The target is bacterial 3-dehydroquinate dehydratase.

Target sequence: MKIFVINGPNLNLLGEREPEIYGNQTLPEIENIITEHAKKLNNVQIEFYQSNHEGEIIDALHSHRECDGIIINAGALTHSSTAISDALQSIDLPAIEVHLSNTNARSEEWRHHSYLSPVCWGVIMGFGHLSYTAALDLLYERLSR

Starting binder sequence: GNYVILGGIEMPPDSDEETKEKVKKLLQEELKRRGADDITVEDVVVEEEPDGLIQVIISARSKKDRKDIIMKRPSGSEISIEEVVDRILNF

Structure prediction before any mutation:
Amino acid sequence: MKIFVINGPNLNLLGEREPEIYGNQTLPEIENIITEHAKKLNNVQIEFYQSNHEGEIIDALHSHRECDGIIINAGALTHSSTAISDALQSIDLPAIEVHLSNTNARSEEWRHHSYLSPVCWGVIMGFGHLSYTAALDLLYERLSR
Amino acid sequence: GNYVILGGIEMPPDSDEETKEKVKKLLQEELKRRGADDITVEDVVVEEEPDGLIQVIISARSKKDRKDIIMKRPSGSEISIEEVVDRILNF
């Protein structure tokens, strides 16, 4: 089972900014936690990708059409990118949208809407790195049946 | 004791850095032979699981990608360099 974990803009700065919102963990530390979690599952391979560029995210989605499932945190592009939404729909893979924080609890109104949620199996937000590991468990459970 | 044989090199769970570097070099040579010079093997980790199986984790990186290949094998298993590189390239 191949799972593609893709992170959008500014997630490369995790652990350096706004730890009250995003926590103290760096992106490599979160990646390590996801891999440690995957060790408990049977025959799971993980690929991680991060980009600040919408076009690179779209190209990465296109080049991973043979993966079994997607975990996506598109950062702010979650709230603005119809292009990423169309890419997810076009590749037609199981996908779960994740966020470290609860975007509905943020003060900015624009954070309350997702262009990605309609094309995903579901959304997990507000649990820090557990949003990713829970998404991995859900993908594994449904795809292993 | 518990171990795997990776590319002809015995790797117990507490393999030293010299042993890990030998395996990484073999993996890098095979990646190069296959034209995948842009992929770097960052780590090779061998761990013993509570059920007695040996877990082998290969972390490889290219540009903005990181690939983690996780294999579980009985102790004493042989894993070829070619098999690992196949998994890296078929991601």
């Amino acid at each position: 089972m191949k799972i593609f974990v893709i992170n959008g803009p500014n997630l490369n700065l995790l652990g350096e900014r706004e730890p009250e919102i995003y926590g103290n963990q760096t992106l490599p530390e979160i990646e390590n936690i996801i891999t440690e979690h995957a060790k408990k599952l049977n025959n799971v391979q993980i690929e991680f990708y991060q980009s600040n560029h919408e076009g690179e995210i779209i190209d990465a989605l296109h080049s991973h059409r043979e993966c079994d499932g997607i975990i996506i945190n598109a950062g702010a592009l979650t709230h603005s990118s119809t292009a990423i939404s169309d890419a997810l729909q076009s590749i037609d893979l199981p996908a779960i949208e994740v966020h470290l924080s609860n975007t509905n609890a943020r003060s900015e109104e624009w954070r309350h809407h997702s262009y990605l949620s309609p094309v995903c199996w579901g959304v997990i937000m507000g649990f820090g790195h557990l949003s990713y590991t829970a998404a991995l468990d859900l993908l594994y459970e449904r795809l292993s049946r | 004791g518990n171990y795997v044989i990776l590319g002809g090199i015995e790797m117990p769970p507490d393999s030293d850095e010299e042993t890990k570097e030998k395996v990484k070099k073999l993996l890098q040579e095979e990646l190069k032979r296959r034209g995948a010079d842009d992929i770097t093997v960052e780590d090779v980790v061998v761990e013993e699981e509570p059920d007695g199986l040996i877990q082998v984790i290969i972390s490889a990186r290219s540009k903005k990608d990181r690939k983690d290949i996780i294999m579980k094998r009985p102790s004493g298993s042989e894993i070829s360099i070619e098999e690992v590189v196949d998994r890296i390239l078929n991601f």

All structures and binding outcomes described here are computed predictions, and none has been measured.

The first mutant changes the binder's D to W at position 68 and ranks far lower than its parent, the starting design. In the parent, D68 lies on strand 5, pairs its backbone with target I46 and hydrogen bonds to target T35. With tryptophan, the binder cannot be placed reliably, possibly because the ring is too bulky to let the strands pair.

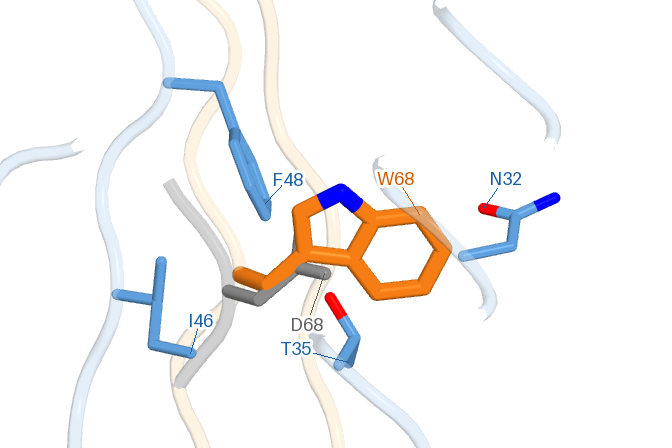
D to W at position 68 near target T35, I46 and F48, with the old side chain gray, the new one orange and target residues blue. In every panel, a dashed line is a polar contact in that particular model; the text goes by what most predictions agree on, which may be fewer bonds.

Combining K to D at position 67 with I to F at position 69 makes predicted affinity fall sharply. On the parent's strand 5, K67 rests against target E47 and I69 grazes target Q45. The mutant has no dependable binding mode. An aspartate could repel target E47, but the effects of the two substitutions cannot be separated.

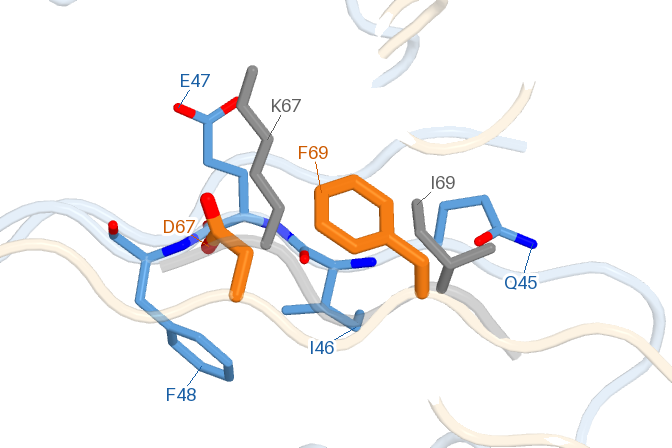
K to D at position 67 and I to F at position 69, overlaid on the parent's pose near target Q45 and E47.

A mutant with D to N at position 68 and F to L at position 91 ranks far worse. Its placement is uncertain, whereas the parent lays its terminal F91 across target K2, Q45, I46 and E47. Leucine may cover that surface poorly, although the substitution beside target T35 could also be responsible.

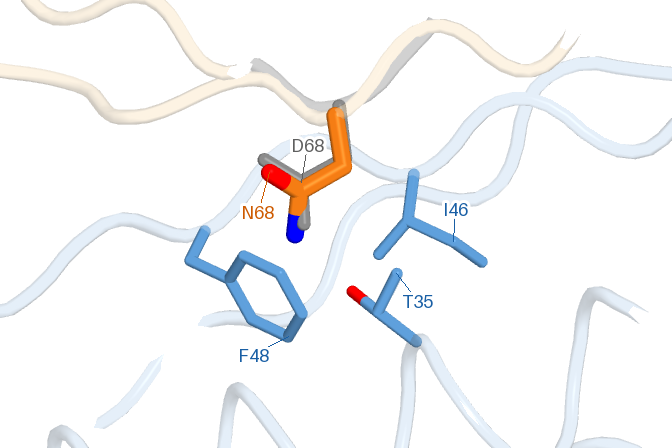
D to N at position 68, overlaid on the parent's pose near target T35, I46 and F48.

With K to M at position 72, predicted affinity is much lower. The parent's K72, on strand 5, hydrogen bonds to the backbone of target K39. Methionine has similar reach but no side-chain donor, which may explain why no convincing complex emerges.

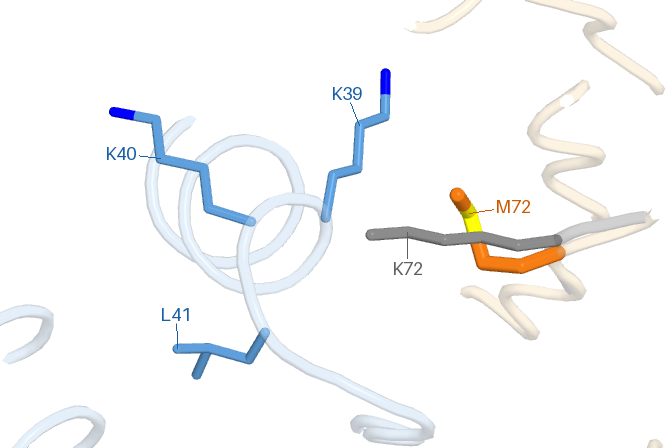
K to M at position 72, overlaid on the parent's pose near target K39, K40 and L41.

Substituting I to P at position 69 gives a mutant that underperforms heavily in silico. It has no reliable placement, even though I69 only brushes target Q45. The likely cause lies in the backbone: proline lacks an amide hydrogen and can distort the strand that pairs with the target.

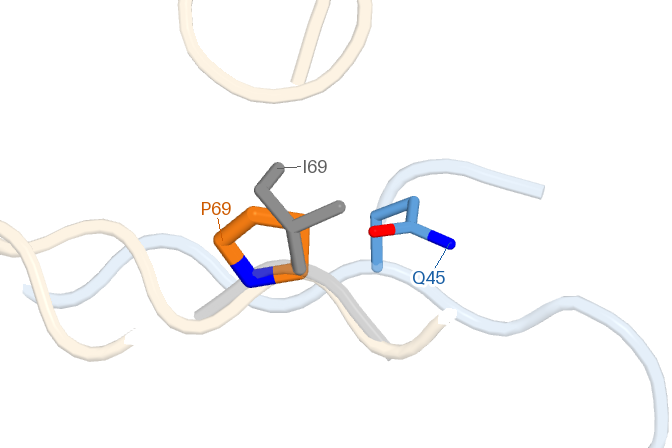
I to P at position 69, overlaid on the parent's pose beside target Q45.

Changing F to W at position 91 leaves the ranking about the same. The larger ring keeps the phenylalanine's contacts and also reaches target I3 and C67, while binder I70 loses a backbone hydrogen bond to target Q45. These effects may cancel, and the starting design remains the parent.

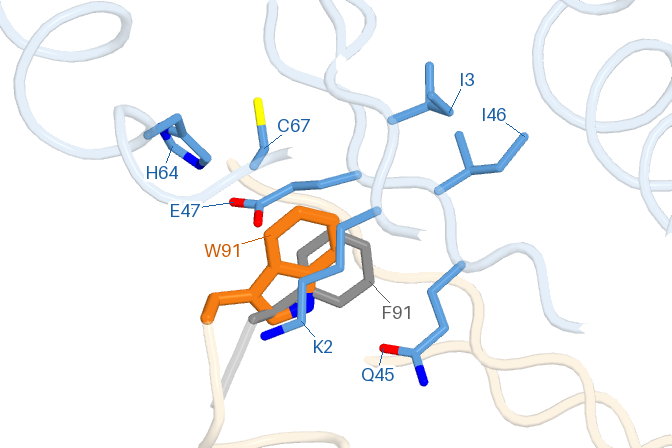
F to W at position 91, with target K2, I3, Q45, I46, E47 and C67.

The mutant with K to I at position 72 ranks far lower. Like methionine, isoleucine cannot offer a side-chain hydrogen bond to the backbone of target K39, and the binder's position again becomes uncertain. Together, these results suggest that hydrophobic bulk cannot replace the lysine's amino group.

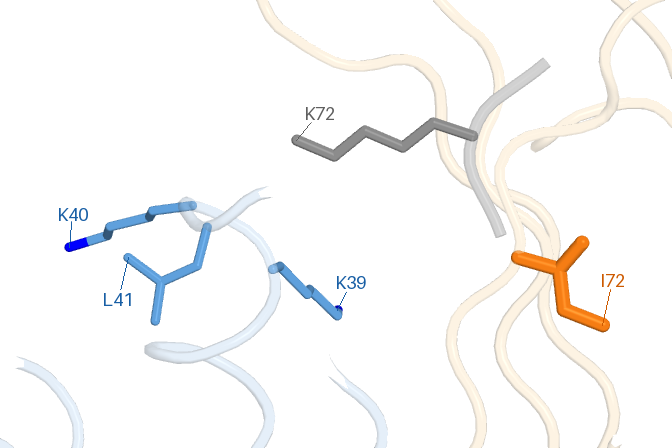
K to I at position 72, overlaid on the parent's pose near target K39, K40 and L41.

With D to A at position 65, predicted affinity rises, and this mutant becomes the parent. On strand 5, D65 touches target Y49 but holds its negative charge near target E47. Alanine contacts that glutamate without the charge, probably relieving repulsion. Binder K64 also gains backbone pairing with target Q50 and packing against target E56, and binder F91 reaches target H64.

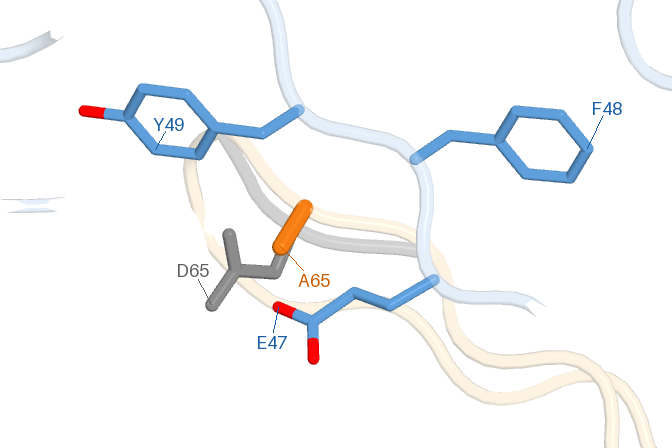
D to A at position 65, with target E47, F48 and Y49.

A mutant carrying D to V at position 68 and I to L at position 88 outperforms the parent in silico, and both substitutions are kept. V68 retains backbone pairing with target I46 and trades the contacts with target T35 for packing against target F48. Binder K67 gains a salt bridge to target E47, binder K72 gains a backbone hydrogen bond to target N43, and binder E47 is no longer close to the like charge of target E36.

Position 88, on helix 2, has no stable target contact with either residue. The compact, strand-favoring valine is therefore the likelier contributor, but no mutant isolates it.

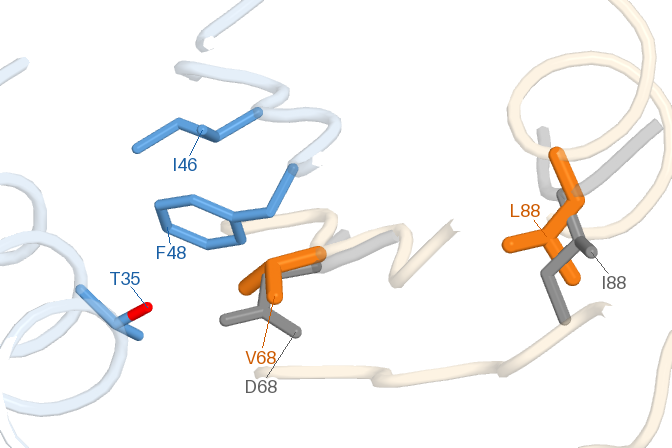
D to V at position 68 and I to L at position 88, with target T35, I46 and F48.

Substituting K to F at position 64 ranks worse. In the parent, this loop lysine lies against target Y49, forms a salt bridge with target E56 and pairs with the backbone of target Q50. Phenylalanine keeps only the Y49 contact, so aromatic packing apparently does not repay the lost polar interactions.

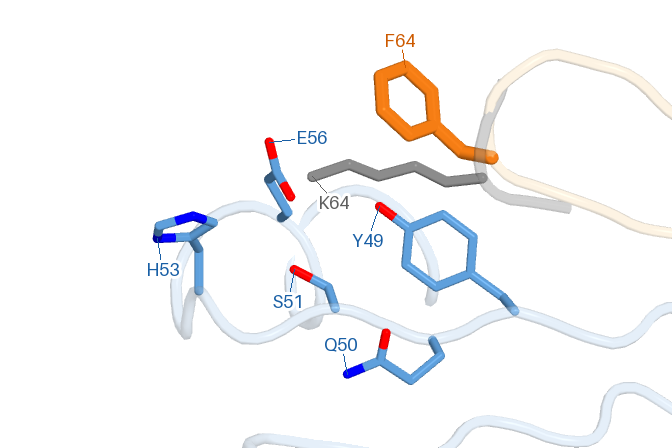
K to F at position 64, with target Y49, Q50 and E56.

The mutant with I to T at position 69 ranks higher and becomes the parent. The isoleucine by now sits against target Q45, whereas threonine only skims target V44 and Q45. Binder F91 meanwhile gains contacts with target F4 and C67. The local contacts do not explain the improvement, which may come from better seating of the binder's C-terminus.

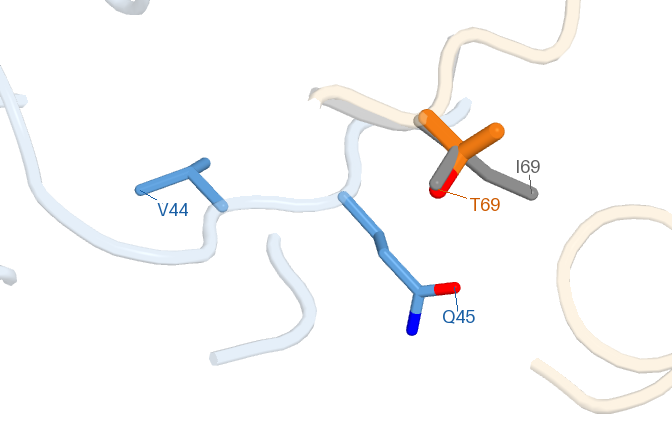
I to T at position 69, with target V44 and Q45.

For K to M at position 67, predicted affinity is essentially unchanged, and the parent stays. Methionine still lies against target E47 but cannot form the lysine's salt bridge, suggesting that this charge pair adds little overall.

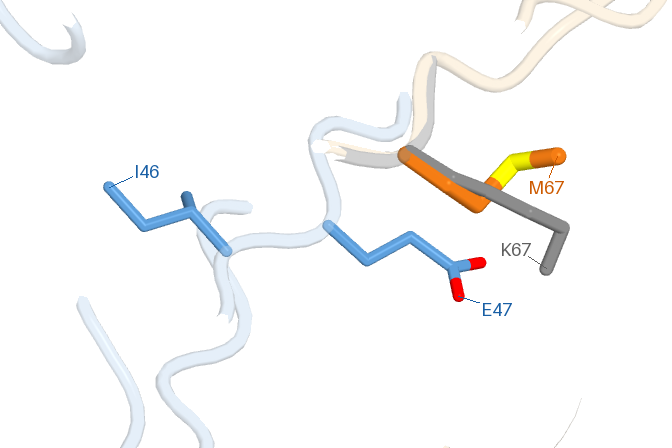
K to M at position 67, with target I46 and E47.

Changing R to Q at position 87 ranks level with the parent and is not carried forward. From helix 2, either residue touches target Q45. Glutamine adds a hydrogen bond to it, and binder T69 now packs against it too, without evident benefit.

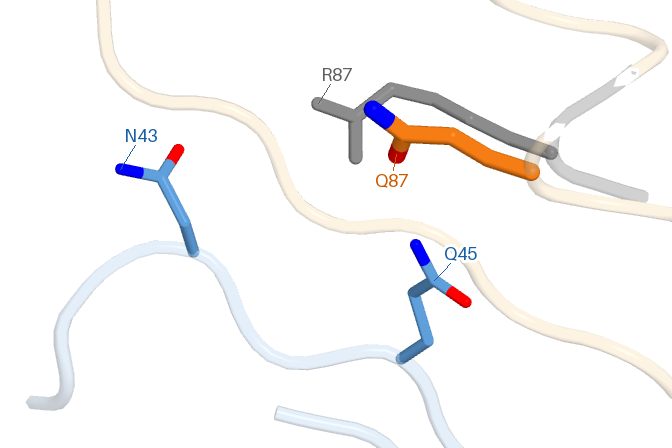
R to Q at position 87, with target N43 and Q45.

With K to T at position 67, the ranking holds steady and lysine is retained. A hydrogen bond to target E47 replaces the salt bridge and packing. Binder R87 loses contact with target Q45, as does binder F91 with target C67. Position 67 again appears to tolerate a neutral residue.

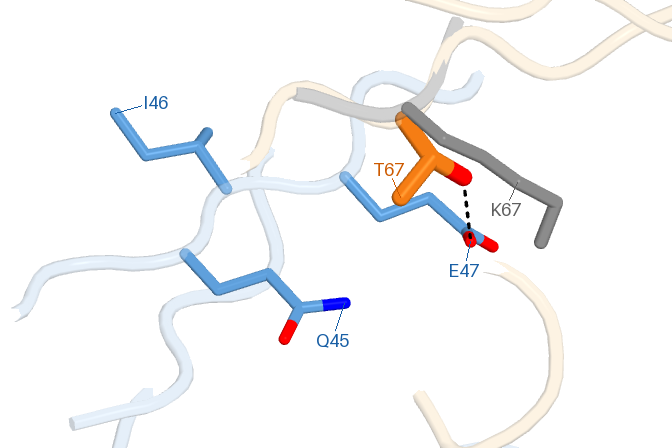
K to T at position 67, with target Q45, I46 and E47.

The mutant with R to K at position 66 performs comparably in silico, leaving the parent in place. On strand 5, lysine preserves the hydrogen bond to target N32 and both pairing and packing with target F48. The salt bridge to target E31 gives way to simple contact, and binder V68 now touches target T35. That salt bridge seems dispensable.

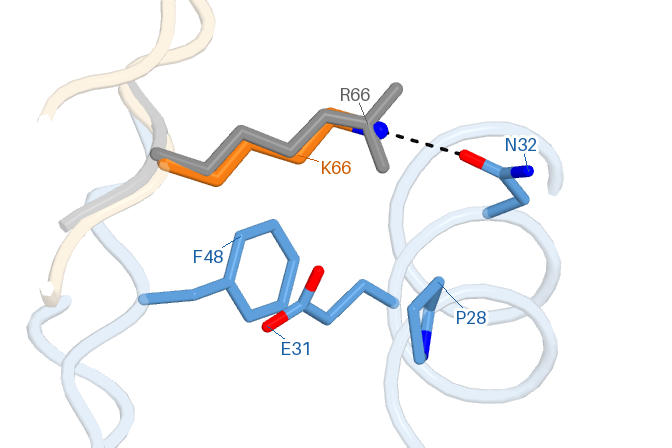
R to K at position 66, with target E31, N32 and F48.

On changing V to M at position 68, predicted affinity falls. Methionine keeps the pairing with target I46 and contact with target F48, and also reaches target T35, so lost contacts do not account for the result. A long, flexible side chain may support the strand less well than the β-branched valine, which stays.

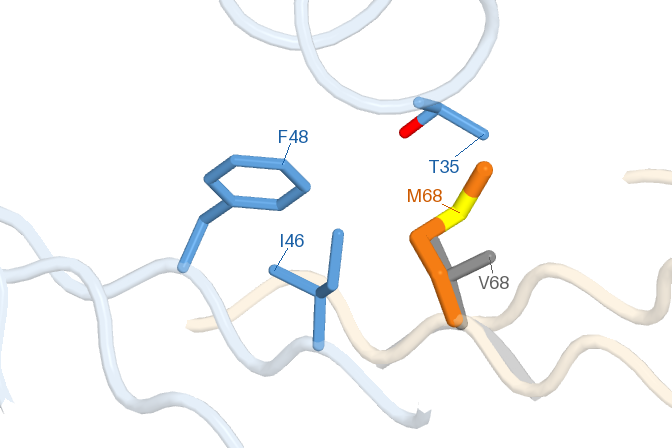
V to M at position 68, with target T35, I46 and F48.

Substituting E to R at position 47 of the binder ranks lower. The parent's glutamate, on strand 3, forms a salt bridge with target K39. Arginine bridges to target E36 instead but lies against the positively charged K39, and that repulsion plausibly outweighs the new pairing.

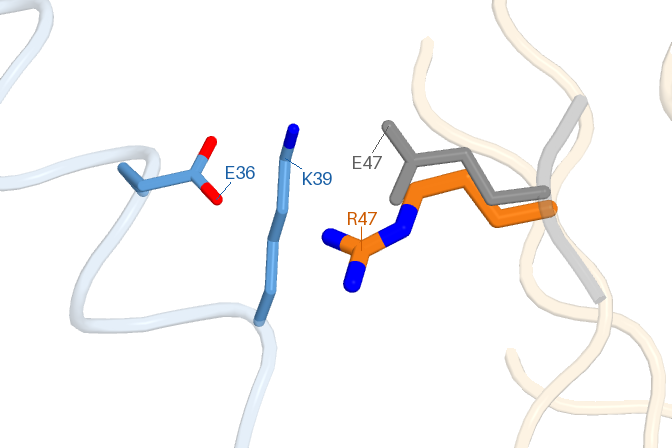
E to R at binder position 47, with target E36 and K39.

With A to Y at position 65, predicted affinity is higher, and the substitution is kept. Where alanine touches only target E47, tyrosine extends across target F4, Y49, A60 and H64. Its ring probably suits this largely aromatic patch without restoring the aspartate's charge. Binder R66 adds packing against target E31. Binder K64 exchanges its backbone pairing with target Q50 for a side-chain hydrogen bond to that backbone, and loses packing against target E56 while keeping the salt bridge.

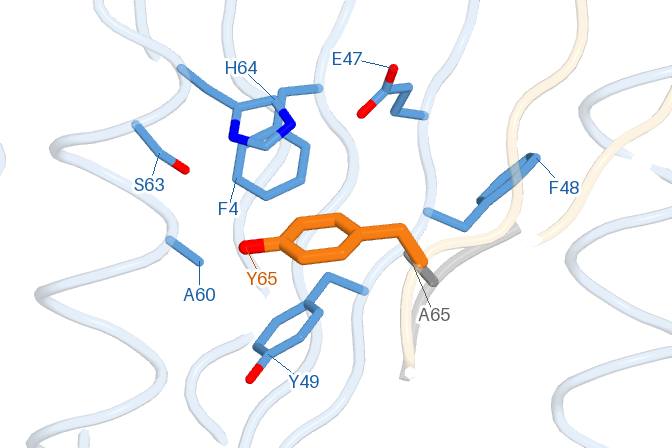
A to Y at position 65, with target F4, E47, Y49, A60 and H64.

This last mutant is the best design overall, ranking far better than the start, and its interface is predicted with confidence. It carries D to Y at position 65, D to V at position 68, I to T at position 69 and I to L at position 88.

Final binder sequence: GNYVILGGIEMPPDSDEETKEKVKKLLQEELKRRGADDITVEDVVVEEEPDGLIQVIISARSKKYRKVTIMKRPSGSEISIEEVVDRLLNF

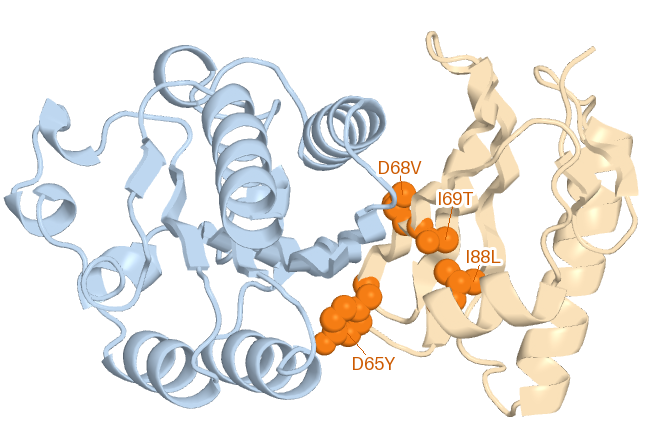
The final complex, with the target pale blue, the binder pale orange and side chains that differ from the start as orange spheres.

The predictions favor a binder whose strand 5 pairs with the backbone of target F48, I46 and V44 through positions 66, 68 and 70. Along that strand they favor an aromatic residue at 65, arginine or lysine at 66, and compact β-branched residues at 68 and 69, while 67 accepts lysine, methionine or threonine. Lysines secure the ends, with 64 engaging target E56 and Q50, and 72 the target backbone at K39 and L41. Binder E47, Q55, I57 and I70 surround target K39, and phenylalanine or tryptophan at 91 covers the target surface around K2 and I46.

The predictions argue against long or bulky residues at binder position 68, proline at 69, hydrophobic replacements at 64 or 72, acidic residues close to target E47, and a positive charge at binder position 47 facing target K39.